User: Which surface does this 79-residue minibinder cover on its target, a type II toxin-antitoxin system RelE/ParE family toxin from Methanoregula sp.?

Target: MDIVGFKTPELQAICESEREANRKLGAPCAKKLRTRLSEIQAAPFATNLPAGNPHELKRERAGEYSLSLVGLVRLTFVPANSPVPTKDGRIDWSKVNKVTIEYIGNYHDY

Starting binder: GALRAYRRARRRSRRYLRQGRPYRAVEALARFVMRYFGEEDQEKLENAANRALDDPDNFEEYFRRFVRLLERLLRRKLQ

Predicted starting complex, target first:
């Protein structure tokens, strides 16, 4: 899939710089991030992702697709296809091949 | 050893559940997982933990599955 963007400049820095990823996430999580980004780039469509328990999020993060990093930290992305593929009024992730990185972190941390 | 550390983590996790803090209950066990399991088993356990957190309407069932998997893998490791 094509990673065509990032939600914030901070996310872009984390995803594009090993030094920044190590600083923000720690070395094990940064290594896993590299693996997940490589898997995203290699997979034809979102439903072809091979690892990281890929799945859609619900409620406040509906429309995001989640991959596990280390511990409870996740990497999420949204579709960037234009138009966004749909089936029966829902995102058809089997047709998503362009993505924007949306979030890295633990969205249940409270 | 590992069994004593697990009992401590499980006690902490149960305390957080009684306080209505499911994220912290999962986190207590996830910290134990990160310390005592290799990469393959750690990934399986983290996926189960994240499944529980990502489906709050079914948290109790998924958390129970997570704890069962953790105890199964821990028993195998201690053989």
């Amino acid at each position: 899939m094509d990673i065509v963007g990032f939600k914030t400049p901070e996310l872009q820095a984390i995803c594009e710089s090993e030094r920044e990823a190590n600083r923000k996430l720690g070395a094990p999580c940064a290594k896993k991030l590299r693996t997940r980004l490589s898997e995203i780039q290699a997979a034809p469509f979102a439903t072809n992702l091979p690892a990281g328990n890929p799945h859609e999020l619900k409620r406040e993060r509906a429309g995001e697709y989640s991959l596990s990093l280390v511990g409870l930290v996740r990497l999420t992305f949204v579709p960037a296809n234009s138009p966004v593929p749909t089936k029966d009024g829902r995102i058809d992730w089997s047709k998503v091949n362009k993505v924007t990185i949306e979030y890295i972190g633990n969205y249940h941390d409270y | 050893g590992a069994l004593r550390a697990y009992r401590r983590a499980r006690r902490r996790s149960r305390r957080y559940l009684r306080q209505g803090r499911p994220y912290r209950a999962v986190e207590a066990l996830a910290r134990f997982v990160m310390r005592y399991f290799g990469e393959e088993d750690q990934e399986k356990l983290e996926n189960a933990a994240n499944r529980a957190l990502d489906d709050p309407d079914n948290f109790e069932e998924y958390f129970r599955r997570f704890v069962r998997l953790l105890e199964r893998l821990l028993r195998r490791k201690l053989q």

Expert: It covers the target's loops around Asn53 to Arg59, Gly71 to Leu72 and Asn106 to Asp109, the strand residues Ser68 and Arg74, and the helical Lys32 and Arg36. The binder meets them with its second and third helices and the loop that follows. All structures and binding effects here are computed estimates, untested by experiment.

User: With the starting binder as the template, what do Lys44 to Glu in helix 3 and Arg68 to Glu in helix 4 do? Neither original residue holds a contact with the target.

Expert: Predicted binding is about the same, so the template stays. The glutamates find no partners either, which probably explains why reversing these charges matters little.

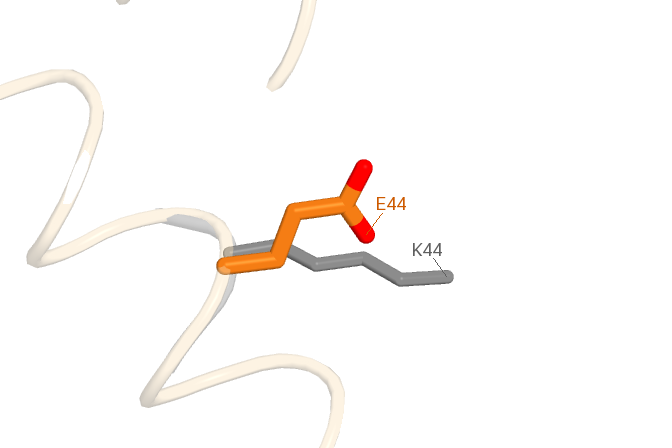
Lys44 to Glu, with old side chains gray, new ones orange and target residues blue in the close-ups, though none is near enough here. Throughout, dashed lines are the polar contacts of just the one model drawn; the text follows the consensus of the predictions, so the two can differ.

User: What about Tyr23 to Leu, Asn50 to Trp and Arg51 to Asn? Tyr23, in helix 2, lies against the target's Leu72, Asn106, His108 and Asp109, hydrogen-bonding to Asn106. In helix 3, Asn50 hydrogen-bonds to the target's Ser68 and Arg74, while Arg51 grazes its Asn53.

Expert: This design is predicted to bind far worse, and the model cannot place it reliably. Tryptophan may be too bulky for Asn50's polar niche, and leucine lacks tyrosine's hydroxyl, but the effects cannot be separated.

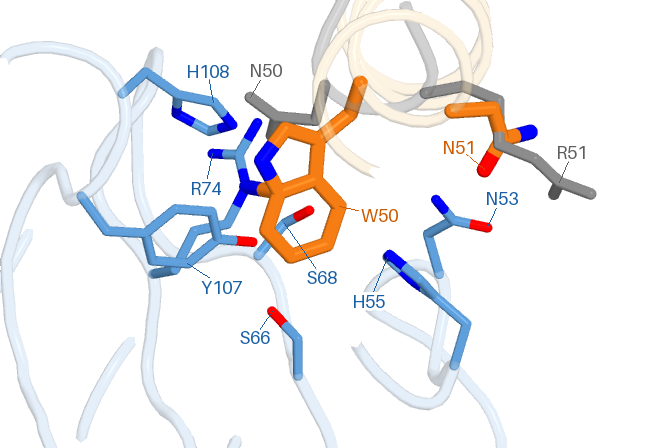
Asn50 to Trp and Arg51 to Asn, near the target's Asn53, Ser68 and Arg74.

User: Next come Arg10 to Gln in helix 1, Lys44 to Glu and Glu46 to Ala. Only Glu46 touches the target, resting on Gly71 and hydrogen-bonding to its backbone.

Expert: Together they are predicted to boost binding, and this becomes the template. Ala46 still rests on the target's Gly71, whose backbone now bonds to the binder's Asn50. Gln10 and Glu44 make no lasting contact. A smaller residue at 46 may let Asn50 settle in, though that change is not tested alone.

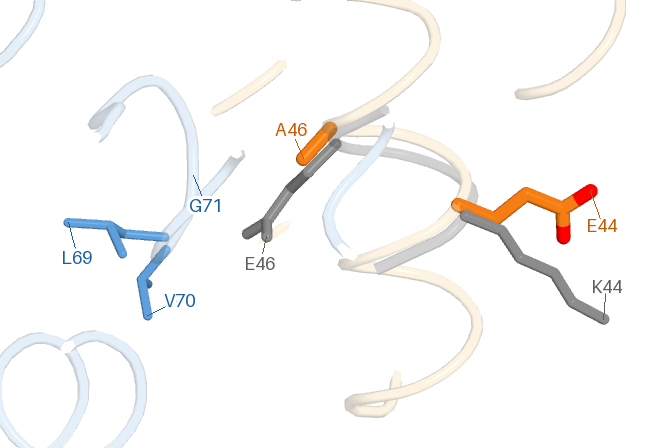
Glu46 to Ala and Lys44 to Glu, with the target's Leu69, Val70 and Gly71.

User: And Ala28 to Val, at a helix 2 position that does not engage the target?

Expert: The prediction hardly moves, and the template stands. Valine's extra bulk also stays off the interface.

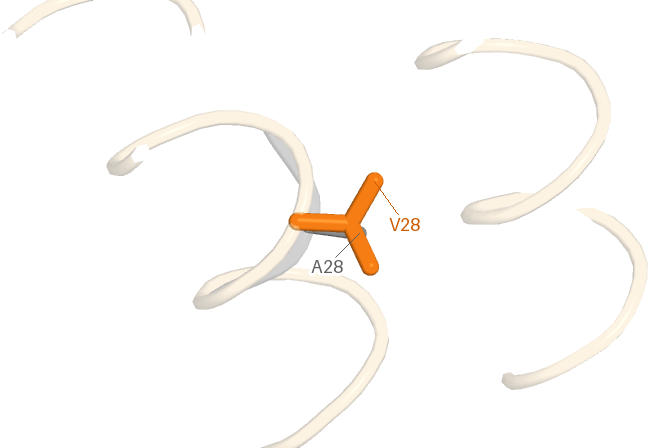
Ala28 to Val, with no target residue close enough to draw.

User: Pro56, in the loop after helix 3, leans on the target's Arg59. How does Pro56 to Tyr fare?

Expert: It is predicted to diminish binding, so proline stays. Tyrosine reaches the target's Lys58 as well as Arg59, so the contacts do not explain the loss. Proline's rigidity may help shape the loop.

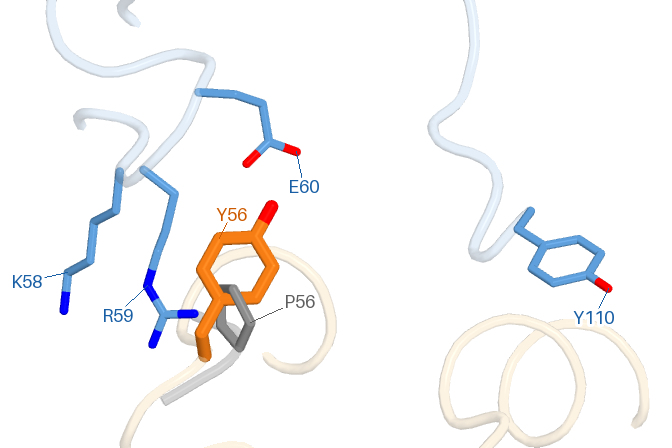
Pro56 to Tyr, beside the target's Lys58 and Arg59.

User: Consider Asn50 to Arg, Arg51 to His and Asp54 to Asn, all in helix 3. On the target, Asn50 bonds to Ser68, Gly71 and Arg74, and Arg51 to Asn53. Asp54 forms a salt bridge with Arg74 and hydrogen bonds with His55 and Tyr107.

Expert: Predicted binding falls sharply, with no dependable bound arrangement. A plausible cause is that the target's Arg74 loses its acidic partner and faces another positive charge.

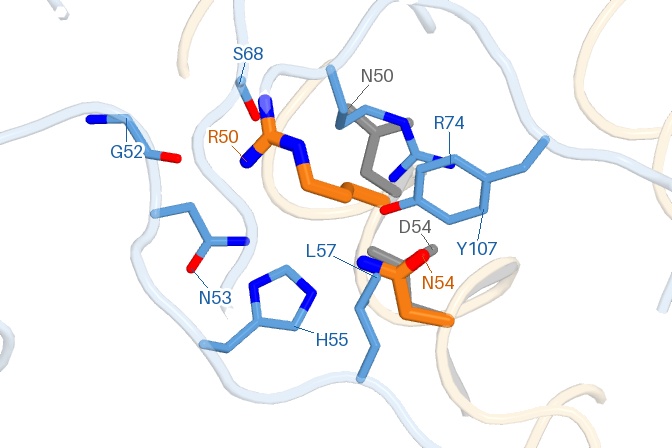
Asp54 to Asn and Asn50 to Arg, overlaid on the earlier design's pose near the target's His55, Ser68 and Arg74.

User: What of Tyr23 to Arg with Asn50 to Glu? These residues sit against the target's Asn106 and His108, and its Ser68, Gly71 and Arg74, respectively.

Expert: The pair is predicted to diminish binding greatly, leaving the binder's position uncertain. Glutamate might seem to suit the target's Arg74, but it cannot donate hydrogen bonds as asparagine does. Losing the tyrosine ring could matter just as much.

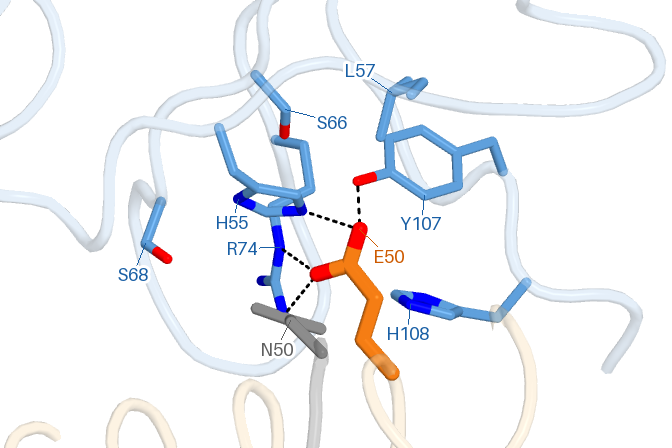
Asn50 to Glu, near the target's Ser66, Ser68 and Arg74.

User: How about Tyr23 to Asn and Asn47 to Ser? Tyr23 covers the target's Leu72, Asn106 and His108. Asn47, in helix 3, lies against the target's Asn53 and hydrogen-bonds to its Ser68.

Expert: The design is predicted to bind worse. Asn23 touches only the target's His108, and Ser47 keeps Asn53 but loses Ser68. The binder's Met34 gains contact with the target's Gly71, while its Glu27 comes close to the similarly charged Asp109. The smaller side chains probably leave too much surface uncovered.

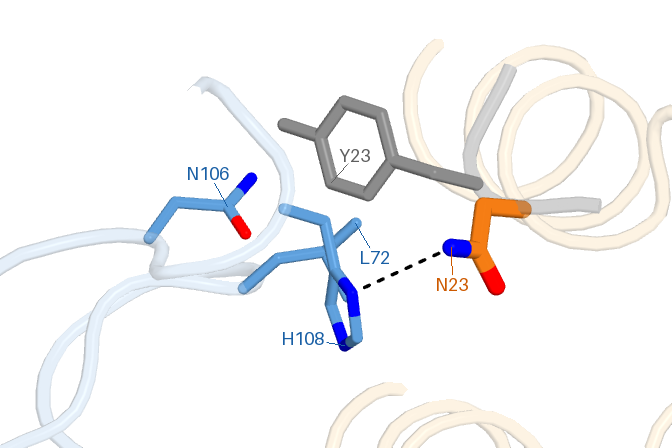
Tyr23 to Asn, with the target's Leu72, Asn106 and His108.

User: Take Glu43 to Met, Asp54 to Glu and Asp55 to Asn. All three original acids form salt bridges to the target: Glu43 with Lys32 and Arg36, Asp54 with Arg74, and Asp55 with Lys58.

Expert: Much weaker binding is predicted, and no trustworthy placement emerges. Neutralizing two acids and lengthening the third likely spoils the match to this positively charged surface.

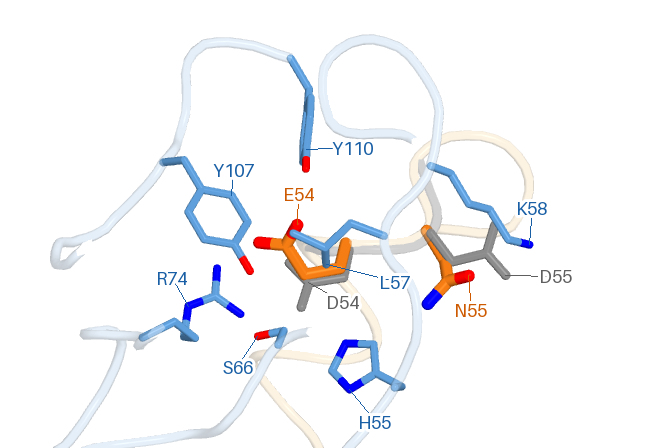
Asp54 to Glu and Asp55 to Asn, overlaid on the earlier design's pose near the target's His55, Lys58 and Arg74.

User: What happens with Ala48 to Leu in helix 3 and Arg65 to Lys in helix 4? Neither position has a steady partner on the target.

Expert: This design is predicted to bind better and becomes the template. The new residues also stay off the target, although the binder's Arg51 now rests against the target's Asn53. The contacts explain little, and the benefit may come from within the binder's fold.

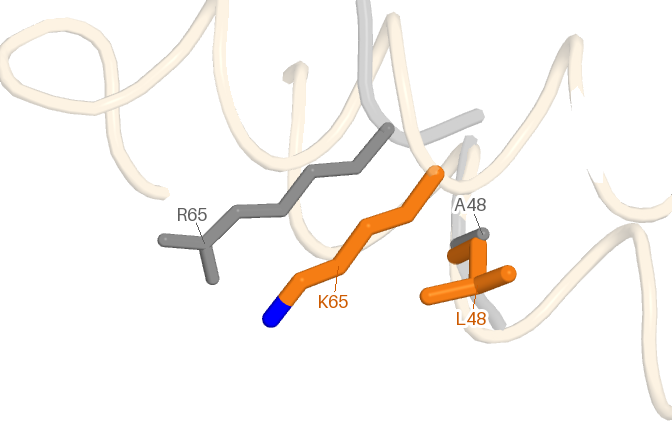
Ala48 to Leu and Arg65 to Lys, with no target residue in range.

User: Now Ala30 to Arg, Leu53 to Arg and Asp54 to Asn? Ala30 in helix 2 and Leu53 in helix 3 both touch the target's Leu72, Leu53 also meets its His108, and Asp54 pairs with its Arg74.

Expert: These changes are predicted to diminish binding severely, and the model settles on no clear complex. Two long, charged side chains probably suit the greasy Leu72 poorly, and the acid facing Arg74 is gone too.

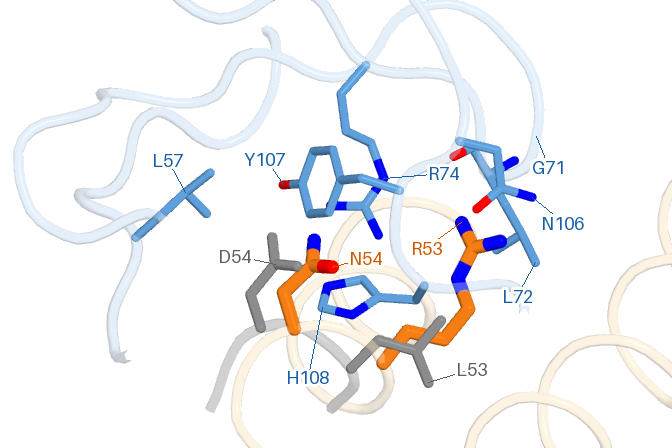
Asp54 to Asn and Leu53 to Arg, overlaid on the earlier design's pose near the target's Leu72, Arg74 and His108.

User: And Arg12 to Glu in helix 1 with Arg68 to Glu, both outside the interface?

Expert: Binding is predicted to stay about level, so neither is kept. Neither glutamate engages the target.

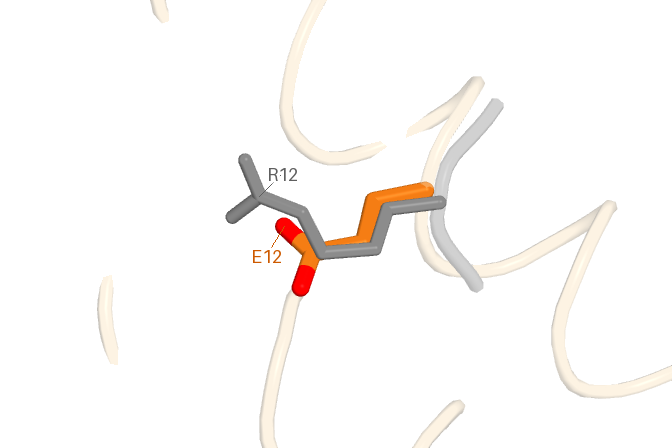
Arg12 to Glu, with no target residue nearby.

User: What about Ser13 to Tyr in helix 1, Arg35 to Glu in helix 2 and Arg68 to Glu? None of these has a regular target contact.

Expert: The template stays, since predicted binding is essentially unchanged. The new ring and acids make no stable contact, so they presumably have little to offer.

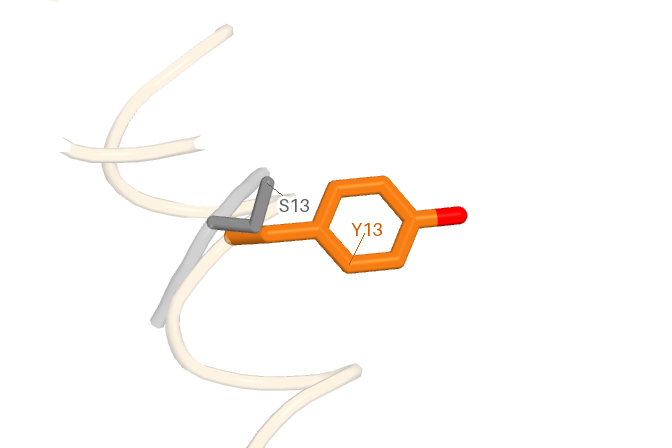
Ser13 to Tyr, too far from the target for any of its residues to appear.

User: How do Ala30 to Thr, Asn47 to Arg and Asp54 to Glu fare? On the target, Ala30 touches Leu72, Asn47 bonds to Asn53 and Ser68, and Asp54 to His55, Arg74, Tyr107 and His108.

Expert: The design is predicted to bind far worse. Glu54 keeps the salt bridge but loses the target's His108 and Leu57, and Arg47 loses its hydrogen bonds. Thr30 reaches the target's Gly71, while the binder's Ala46 and Asn50 let go of it. New backbone bonds from the binder's Tyr23 and Arg24 to the target's Asp109 do not compensate. The larger side chains may push helix 3 out of place.

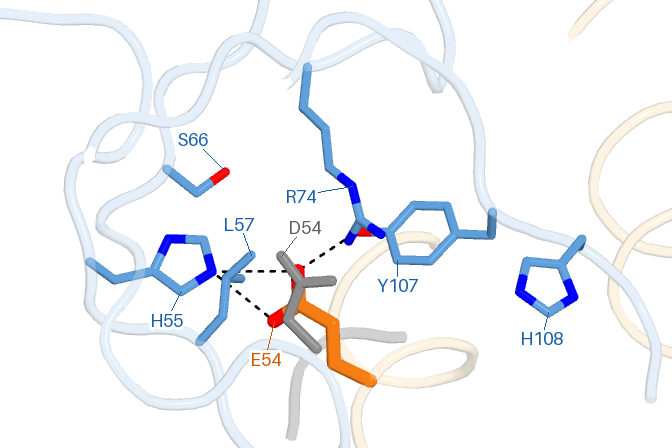
Asp54 to Glu, among the target's His55, Arg74, Tyr107 and His108.

User: What does Asn47 to Phe do alone, given that Asn47 rests on the target's Asn53 and hydrogen-bonds to its Ser68?

Expert: It is predicted to boost binding, making this the template. Phe47 spreads across the target's Gly52, Asn53 and Ser68 and keeps a backbone bond to Asn53. The Ser68 hydrogen bond goes, as do the binder's Glu39 salt bridge to the target's Lys32 and its Leu53 backbone bond to His108. Covering this patch with a broad nonpolar ring apparently outweighs those losses.

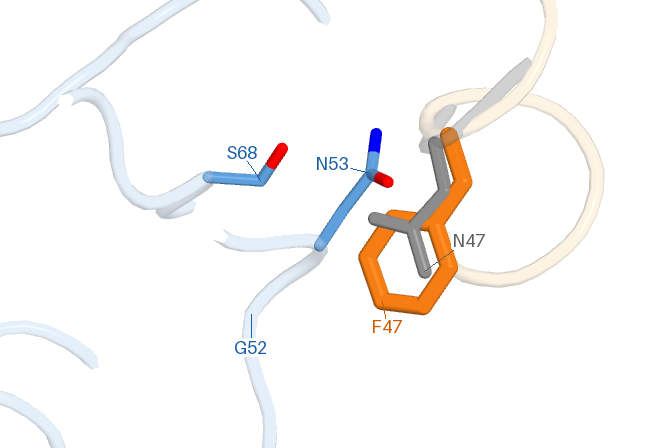
Asn47 to Phe, against the target's Gly52, Asn53 and Ser68.

User: Then Phe47 to His, Arg51 to Tyr and Asp54 to Glu? Phe47 covers that patch, Arg51 contacts the target's Asn53 and His55, and Asp54 bonds to its His55, Arg74, Tyr107 and His108.

Expert: A large drop in binding is predicted. His47 touches only the target's Asn53, Tyr51 keeps most of arginine's contacts, and Glu54 again loses His108. The binder's Asn50 also loses its bonds to the target's Ser68 and Gly71. Glutamate's extra length may disturb this network, though it never appears as a lone change.

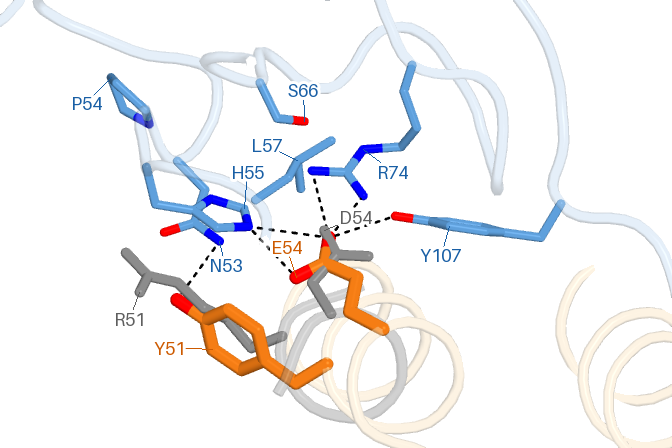
Asp54 to Glu and Arg51 to Tyr, near the target's Asn53, His55 and Arg74.

User: What about Tyr23 to Phe, Phe47 to His and Asp55 to Glu? On the target, Tyr23 hydrogen-bonds to Asn106, Phe47 spans Gly52, Asn53 and Ser68, and Asp55 pairs with Lys58.

Expert: This combination is predicted to bind worse. Phe23 stays well packed but lacks the hydrogen bond, His47 retains only the target's Asn53, and Glu55 merely brushes its Lys58. Each loss could contribute.

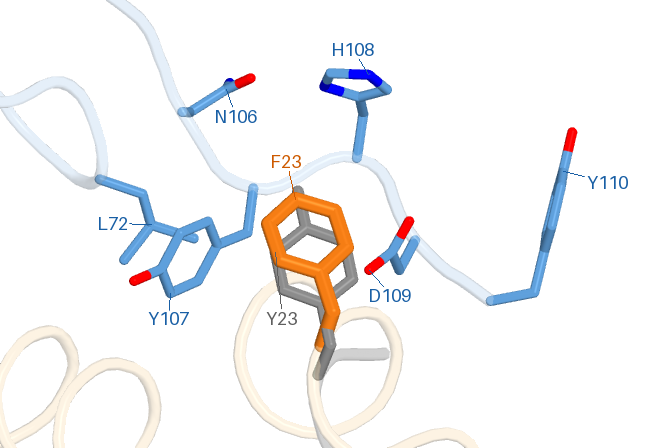
Tyr23 to Phe, with the target's Leu72, Asn106, His108 and Asp109.

User: Which design is best overall?

Expert: The template carrying Arg10 to Gln, Lys44 to Glu, Glu46 to Ala, Asn47 to Phe, Ala48 to Leu and Arg65 to Lys. It is predicted to bind far better than the start, with a confidently modeled interface.

Final binder: GALRAYRRAQRRSRRYLRQGRPYRAVEALARFVMRYFGEEDQEELAFLANRALDDPDNFEEYFRKFVRLLERLLRRKLQ

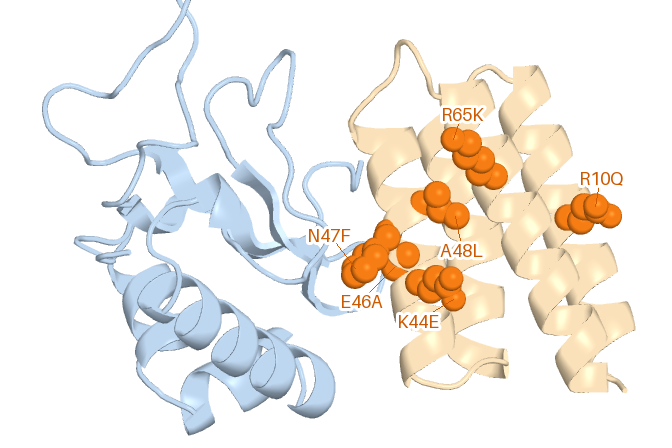
The final complex, with the target pale blue, the binder pale orange and side chains that differ from the start as orange spheres.

User: So what does this target want from a binder?

Expert: The predictions favor short polar residues at the center, with the binder's Asn50 and Asp54 bonding around the target's Arg74. Every design replacing either is predicted to bind far worse, though always alongside other changes.

Around them, the predictions favor a nonpolar ring at binder position 47, a small Ala46 against the target's Gly71, nonpolar Ala30 and Leu53 against its Leu72, and Tyr23 against its Asn106 and His108. At the edges, the binder's Glu43, Asp55 and Asp57 pair with the target's Lys32, Arg36, Lys58 and Arg59, and Pro56 does better than tyrosine.

They argue against enlarging positions 50 and 54, crowding the target's Leu72 with charges, shrinking Tyr23 or removing the acids that face its basic residues.